The target is an IstB-like ATP-binding domain-containing protein from Alphaproteobacteria, possibly a single domain of it: MLKNPTLDLLGHLGLAGMAKAFAEMEGNDDAASLSHAEWLALLLDQEATYRNDRRLADSGVIAPIIPR

The starting design is a minibinder of 91 residues: MSPEVRRALRRIKERLERIASSGDARRIKRALRDFKRVVRELEETERSNRILYRQLRPFLEDLIDEFDSYSPEKREAAARLIVQMIEVVLQ

All structures and binding effects described here are predicted by computation, and none is measured.

The site is a largely helical, hydrophobic surface that includes target Leu10, Leu13, Leu15, Met18, Leu40 and Leu44. The binder meets it with Leu52, Leu56 and Phe59 of helix 3 and Ala77, Leu81, Met85 and Val88 of helix 4. Alongside, binder Gln55 hydrogen-bonds to target Asp45, and binder Asp62 and Glu66 form salt bridges with target Arg51. Each trial mutates the parent sequence, meaning the best design so far.

Trial 1 changes arginine 40 to lysine, glutamate 61 to histidine and valine 83 to isoleucine, and is predicted to be harmless but no better. None of these positions holds a lasting contact with the target before or after, which probably explains the indifference. The parent sequence stays.

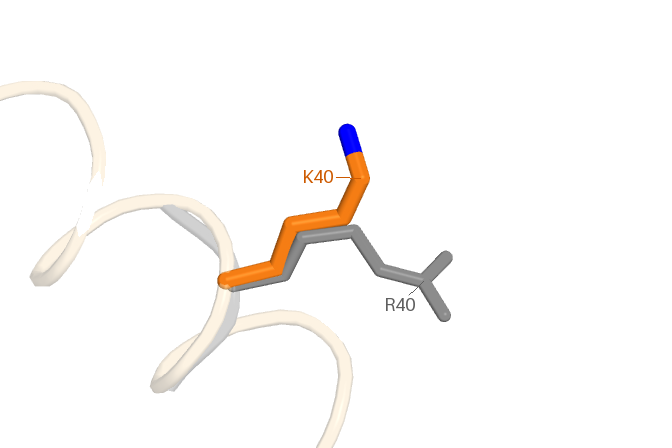
Arginine 40 to lysine, with the old side chain gray and the new one orange; target residues, blue in close-ups, are too distant to appear here. In every panel, a dashed line is a polar contact in that particular model; a bond that most other predictions lack is treated as absent in the text.

Trial 2, with leucine 52 to valine, alanine 78 to valine and leucine 81 to glycine, underperforms severely in silico. Binder Leu52 rests on target Ala37, Leu40 and Ala41, Leu81 covers target Leu10 and Leu13, and Ala78 only grazes the site. The variant cannot be placed reliably, plausibly because shortening both leucines strips hydrophobic surface from both binding helices.

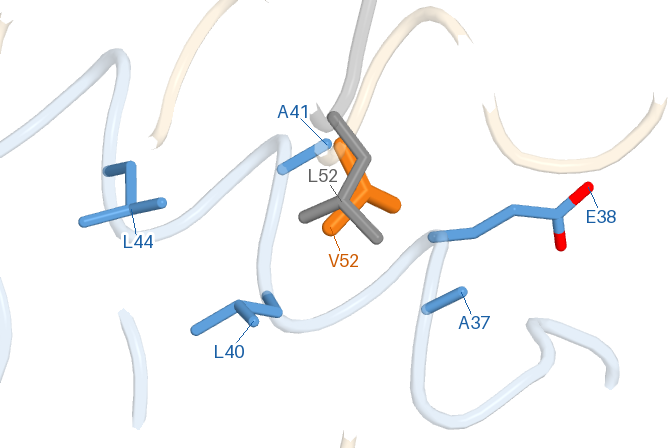
Leucine 52 to valine, beside target Ala37, Leu40 and Ala41.

In trial 3, glutamine 55 to methionine, glutamate 73 to isoleucine and leucine 81 to glutamate are together expected to reduce affinity sharply. No dependable complex emerges. Binder Glu73 is peripheral, so the likelier costs are a carboxylate facing target Leu10 and Leu13, and a methionine unable to donate the hydrogen bond to target Asp45.

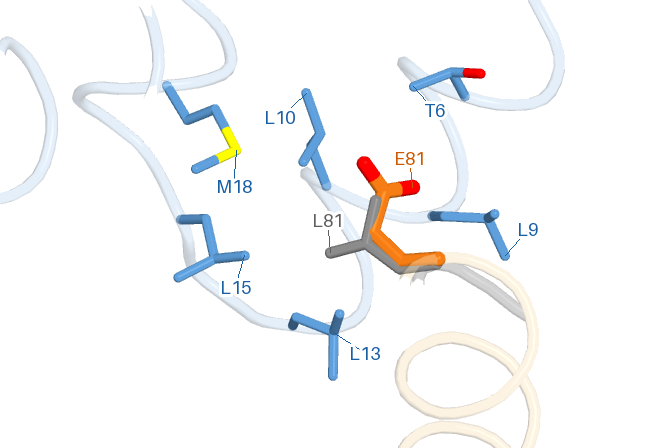
Leucine 81 to glutamate, overlaid on the parent's pose, with target Leu10, Leu13 and Met18.

Trial 4 combines glutamine 55 to isoleucine, glutamine 84 to tryptophan and valine 88 to aspartate, and is predicted to be very harmful. The original glutamines hydrogen-bond to target Asp45 and Thr6, while binder Val88 lies against target His36 and Leu40. The new geometry is uncertain, but the chemistry appears reversed, offering hydrophobic groups to polar partners and a charge to a leucine.

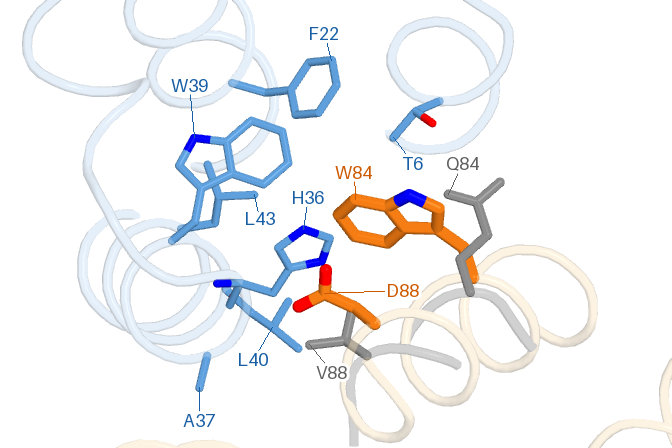
Glutamine 84 to tryptophan and valine 88 to aspartate, near target Thr6, His36 and Leu40.

Phenylalanine 59 to tryptophan, lysine 74 to leucine and valine 88 to methionine, in trial 5, are predicted to diminish binding greatly. Binder Phe59 sits among target Leu15, Met18 and Leu44, where a larger indole may not fit. Methionine could likewise crowd target His36 and Leu40, although without a trustworthy model neither clash is established.

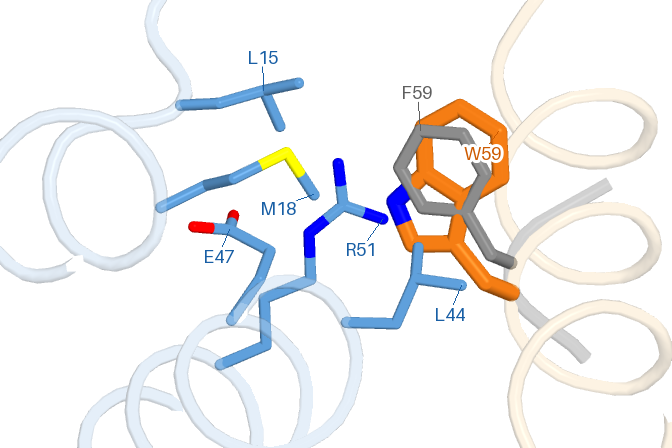
Phenylalanine 59 to tryptophan, with target Leu15, Met18 and Leu44.

Trial 6 takes glutamine 55 to valine, lysine 74 to serine and alanine 77 to leucine, and underperforms in silico. Binder Lys74 and Ala77 both lean on target Leu13, and the mutations shorten one while enlarging the other. Valine also cannot hydrogen-bond to target Asp45. Either disturbance might explain why the variant finds no clear binding mode.

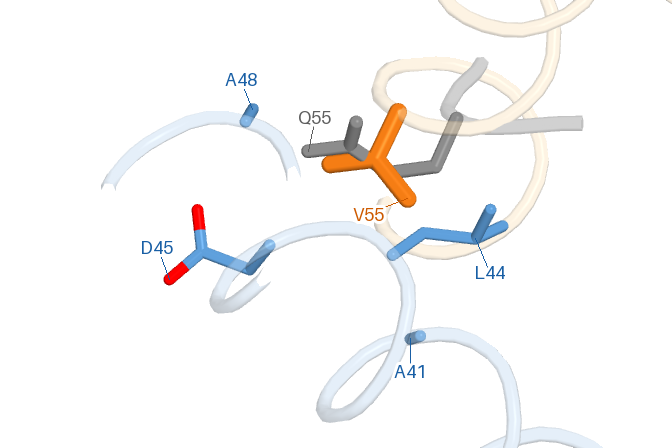
Glutamine 55 to valine, beside target Leu44 and Asp45.

Trial 7 brings phenylalanine 59 to leucine, lysine 74 to phenylalanine, alanine 77 to phenylalanine and leucine 81 to tryptophan, a set expected to reduce affinity drastically. Binder positions 74, 77 and 81 converge on target Leu13, so aromatic rings at all three probably overfill the space. The resulting complex is too uncertain to confirm this.

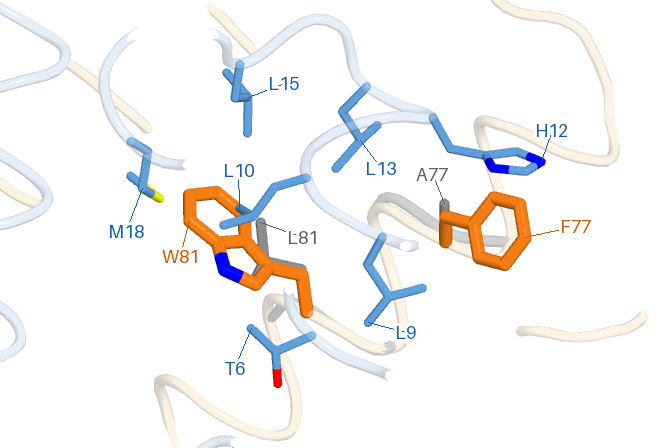
Leucine 81 to tryptophan and alanine 77 to phenylalanine, overlaid on the parent's pose, with target Leu9, Leu10, His12 and Leu13.

Trial 8 changes isoleucine 12 to threonine, serine 21 to alanine, glutamine 55 to histidine and valine 88 to threonine, and is predicted to boost binding. Binder His55 preserves both the packing against target Leu44 and the hydrogen bond to Asp45. Binder Thr88, shaped much like valine, still meets target His36 and Leu40 and adds a hydrogen bond to the backbone of target Met1. That bond may contribute, though positions 12 and 21, away from the interface, cannot be excluded. All four mutations enter the parent sequence.

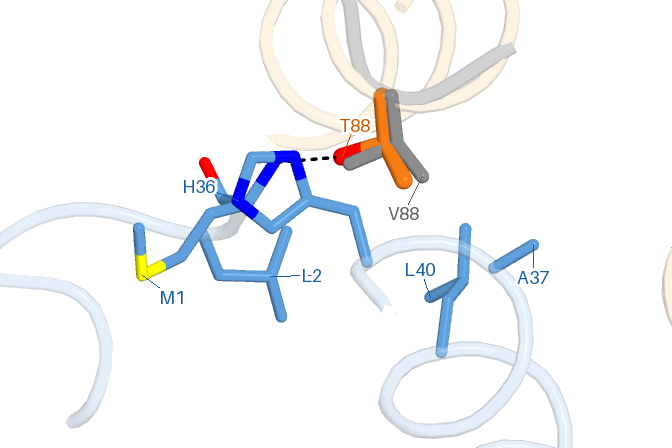
Valine 88 to threonine, near target Met1, His36 and Leu40.

In trial 9, leucine 56 to phenylalanine, aspartate 62 to asparagine, arginine 80 to tyrosine and glutamate 87 to aspartate are predicted to be strongly harmful. Binder Asp62 and Glu87 pair with target Arg51 and Lys3, and neutralizing or shortening them could weaken these salt bridges. Rigid rings also replace the side chains lying on target Leu44 and Leu9. No reliable structure distinguishes these possibilities.

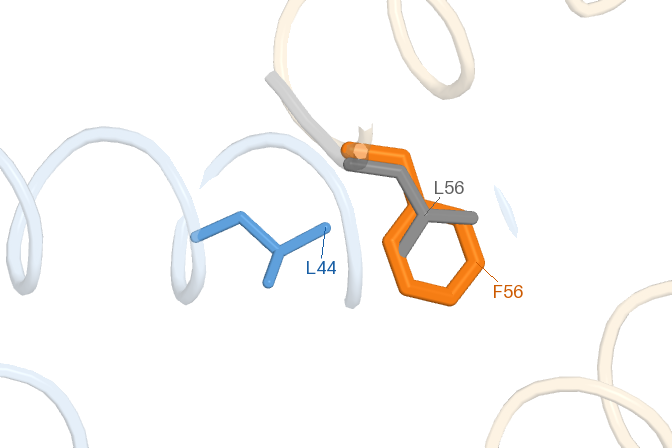
Leucine 56 to phenylalanine, beside target Leu44.

Trial 10 pairs leucine 52 to tyrosine with leucine 56 to phenylalanine and underperforms by a wide margin in silico. These leucines cover the target helix bearing Ala37, Leu40, Ala41 and Leu44. Its alanines permit a close approach, which aromatic rings might prevent, and the variant has no well-defined docking position.

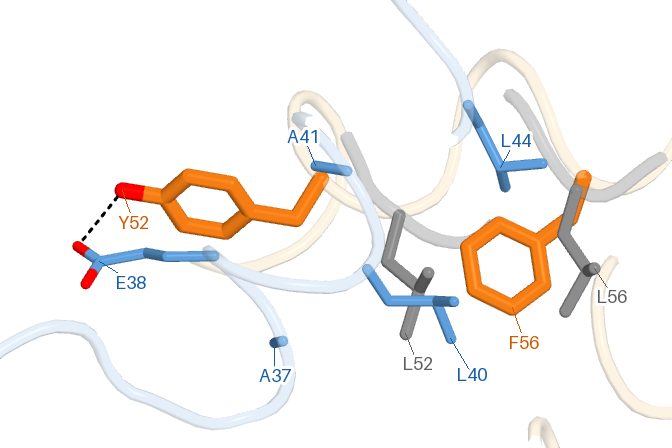
Leucine 52 to tyrosine and leucine 56 to phenylalanine, with target Ala37, Leu40, Ala41 and Leu44.

Phenylalanine 59 to leucine, glutamate 73 to serine and glutamate 87 to lysine make up trial 11, which is expected to reduce affinity greatly. Leucine may underfill the space among target Leu15, Met18 and Leu44, while binder Lys87 would set a like charge opposite target Lys3. Both readings rest on the parent's contacts, since the variant's are uncertain.

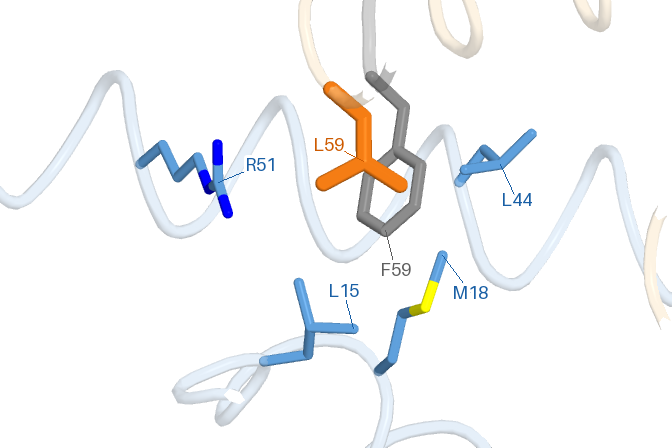
Phenylalanine 59 to leucine, among target Leu15, Met18, Leu44 and Arg51.

Trial 12 mutates lysine 36 to leucine, glutamate 43 to alanine and glutamate 44 to arginine, and outperforms the parent sequence in silico. All lie in helix 2, without persistent target contact in either form. Elsewhere, binder Asn49, Tyr70 and Thr88 lose their packing against target Ala37, Leu13 and Leu40, respectively, so the contacts do not explain the gain. The three mutations are carried forward.

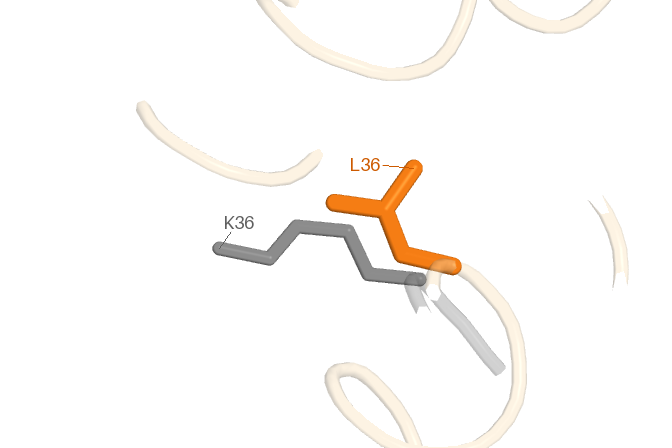
Lysine 36 to leucine, with the old binder overlaid on the new pose and no target residue near enough to draw.

In trial 13, phenylalanine 59 to leucine, alanine 77 to lysine and arginine 80 to histidine are predicted to diminish binding severely. Binder Ala77 now fits against target His12 and Leu13, where a long, charged chain may lack room, and histidine may not reach target Leu9 as arginine does. Loss of the Phe59 ring could also account for the unresolved complex.

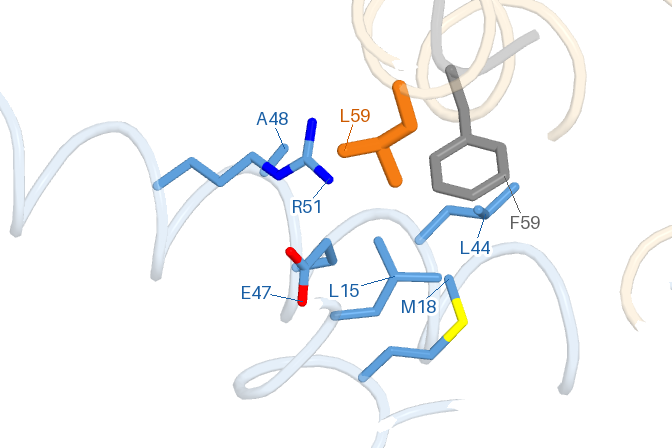
Phenylalanine 59 to leucine, near target Leu15, Met18, Leu44 and Glu47.

Trial 14 joins leucine 56 to lysine, phenylalanine 59 to leucine, alanine 77 to lysine and glutamine 91 to phenylalanine, and is predicted to be highly harmful. No credible arrangement results. In the parent's geometry, the lysines would face target Leu44 and Leu13, where burying charge should be costly, and binder Phe91 would forfeit glutamine's hydrogen bond to target His36.

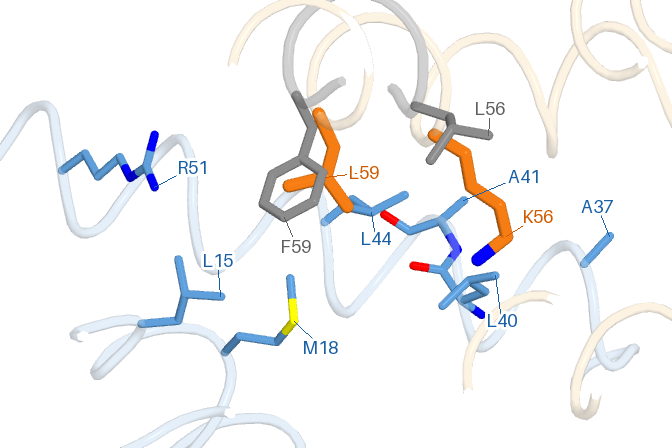
Phenylalanine 59 to leucine and leucine 56 to lysine, overlaid on the parent's pose, with target Leu15, Met18, Leu40 and Leu44.

With lysine 74 to leucine and valine 89 to glycine, trial 15 underperforms badly in silico. Binder Lys74 only brushes target His12 and Leu13, as binder Val89 does target Leu40, and such light contacts hardly explain the loss of a convincing complex. Glycine may instead destabilize helix 4, which presents much of the binding surface.

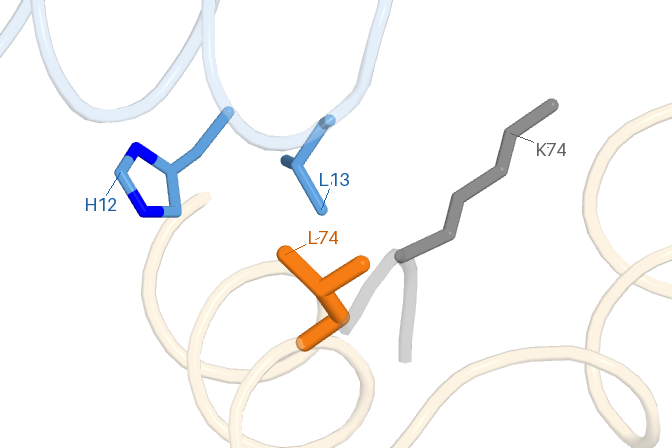
Lysine 74 to leucine, beside target His12 and Leu13.

Trial 16, with glutamate 4 to arginine, asparagine 49 to methionine and glutamine 84 to methionine, is expected to enhance affinity. Binder Met49 settles against target Ala37, which asparagine only skims, and binder Thr88 gains packing with target Trp39 and Leu40. Binder Met84 remains marginal, near target Thr6, and position 4 stays off the interface. Broader nonpolar contact is a plausible cause, though no mutation is isolated. All three are kept.

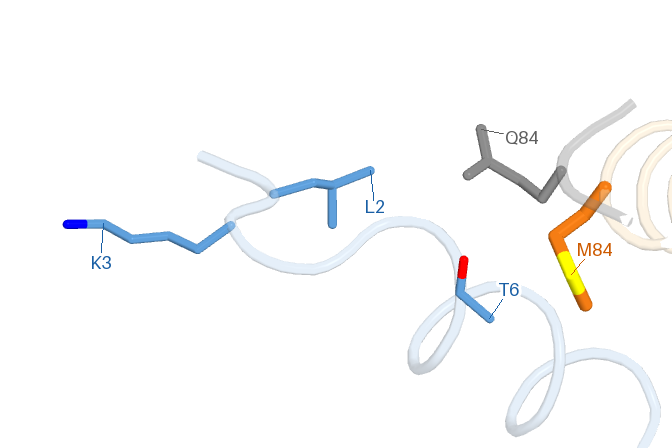
Glutamine 84 to methionine, near target Leu2, Lys3 and Thr6.

In trial 17, leucine 32 to phenylalanine and tyrosine 70 to methionine are predicted to be helpful. Binder Tyr70, in a loop, by now rests on target Ile66, and methionine keeps that contact, perhaps adapting more easily to a branched partner. Binder Leu52 also regains packing against target Ala41. Position 32 has no lasting target contact and could act through the binder's fold. Both mutations are retained.

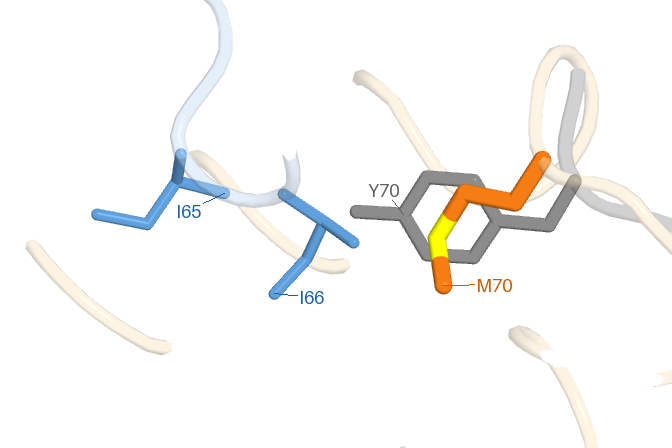
Tyrosine 70 to methionine, beside target Ile65 and Ile66.

This design is the best overall, with a confidently modelled interface, and it far outperforms the start in silico: MSPRVRRALRRTKERLERIAASGDARRIKRAFRDFLRVVRELARTERSMRILYRHLRPFLEDLIDEFDSMSPEKREAAARLIVMMIETVLQ

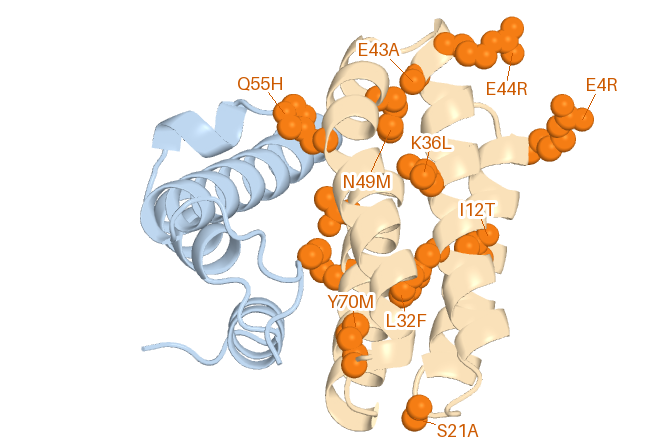
The whole final complex, with the target pale blue, the binder pale orange and side chains that differ from the start as orange spheres.

The predictions favor two binder helices whose hydrophobic side chains are closely sized to the site. On helix 3, Met49, Leu52 and Leu56 follow the target helix from Ala37 to Leu44, and Phe59 lies among target Leu15, Met18, Leu44 and Ile65. On helix 4, a small Ala77 and an aliphatic Leu81 cover target Leu13, the long chain of Arg80 lies on target Leu9, and Met85 spans target Met18 and Leu40.

Around this core, they favor a hydrogen-bonding residue such as binder His55 opposite target Asp45, an acid at binder 62 for target Arg51, and a compact threonine at binder 88 by target His36 and Trp39. The final model also engages the target's tail, with binder Leu63 and Met70 against its Ile66, and binder Glu66 and Lys74 hydrogen-bonding to its backbone.

The predictions disfavor charges at binder 56, 77, 81 and 88, aromatic rings in place of the core leucines or Ala77, shorter side chains at 52 and 81, leucine or tryptophan at 59, nonpolar residues at 55, and glycine in helix 4. Because every trial combines mutations, these are inferred preferences, firmest where they recur.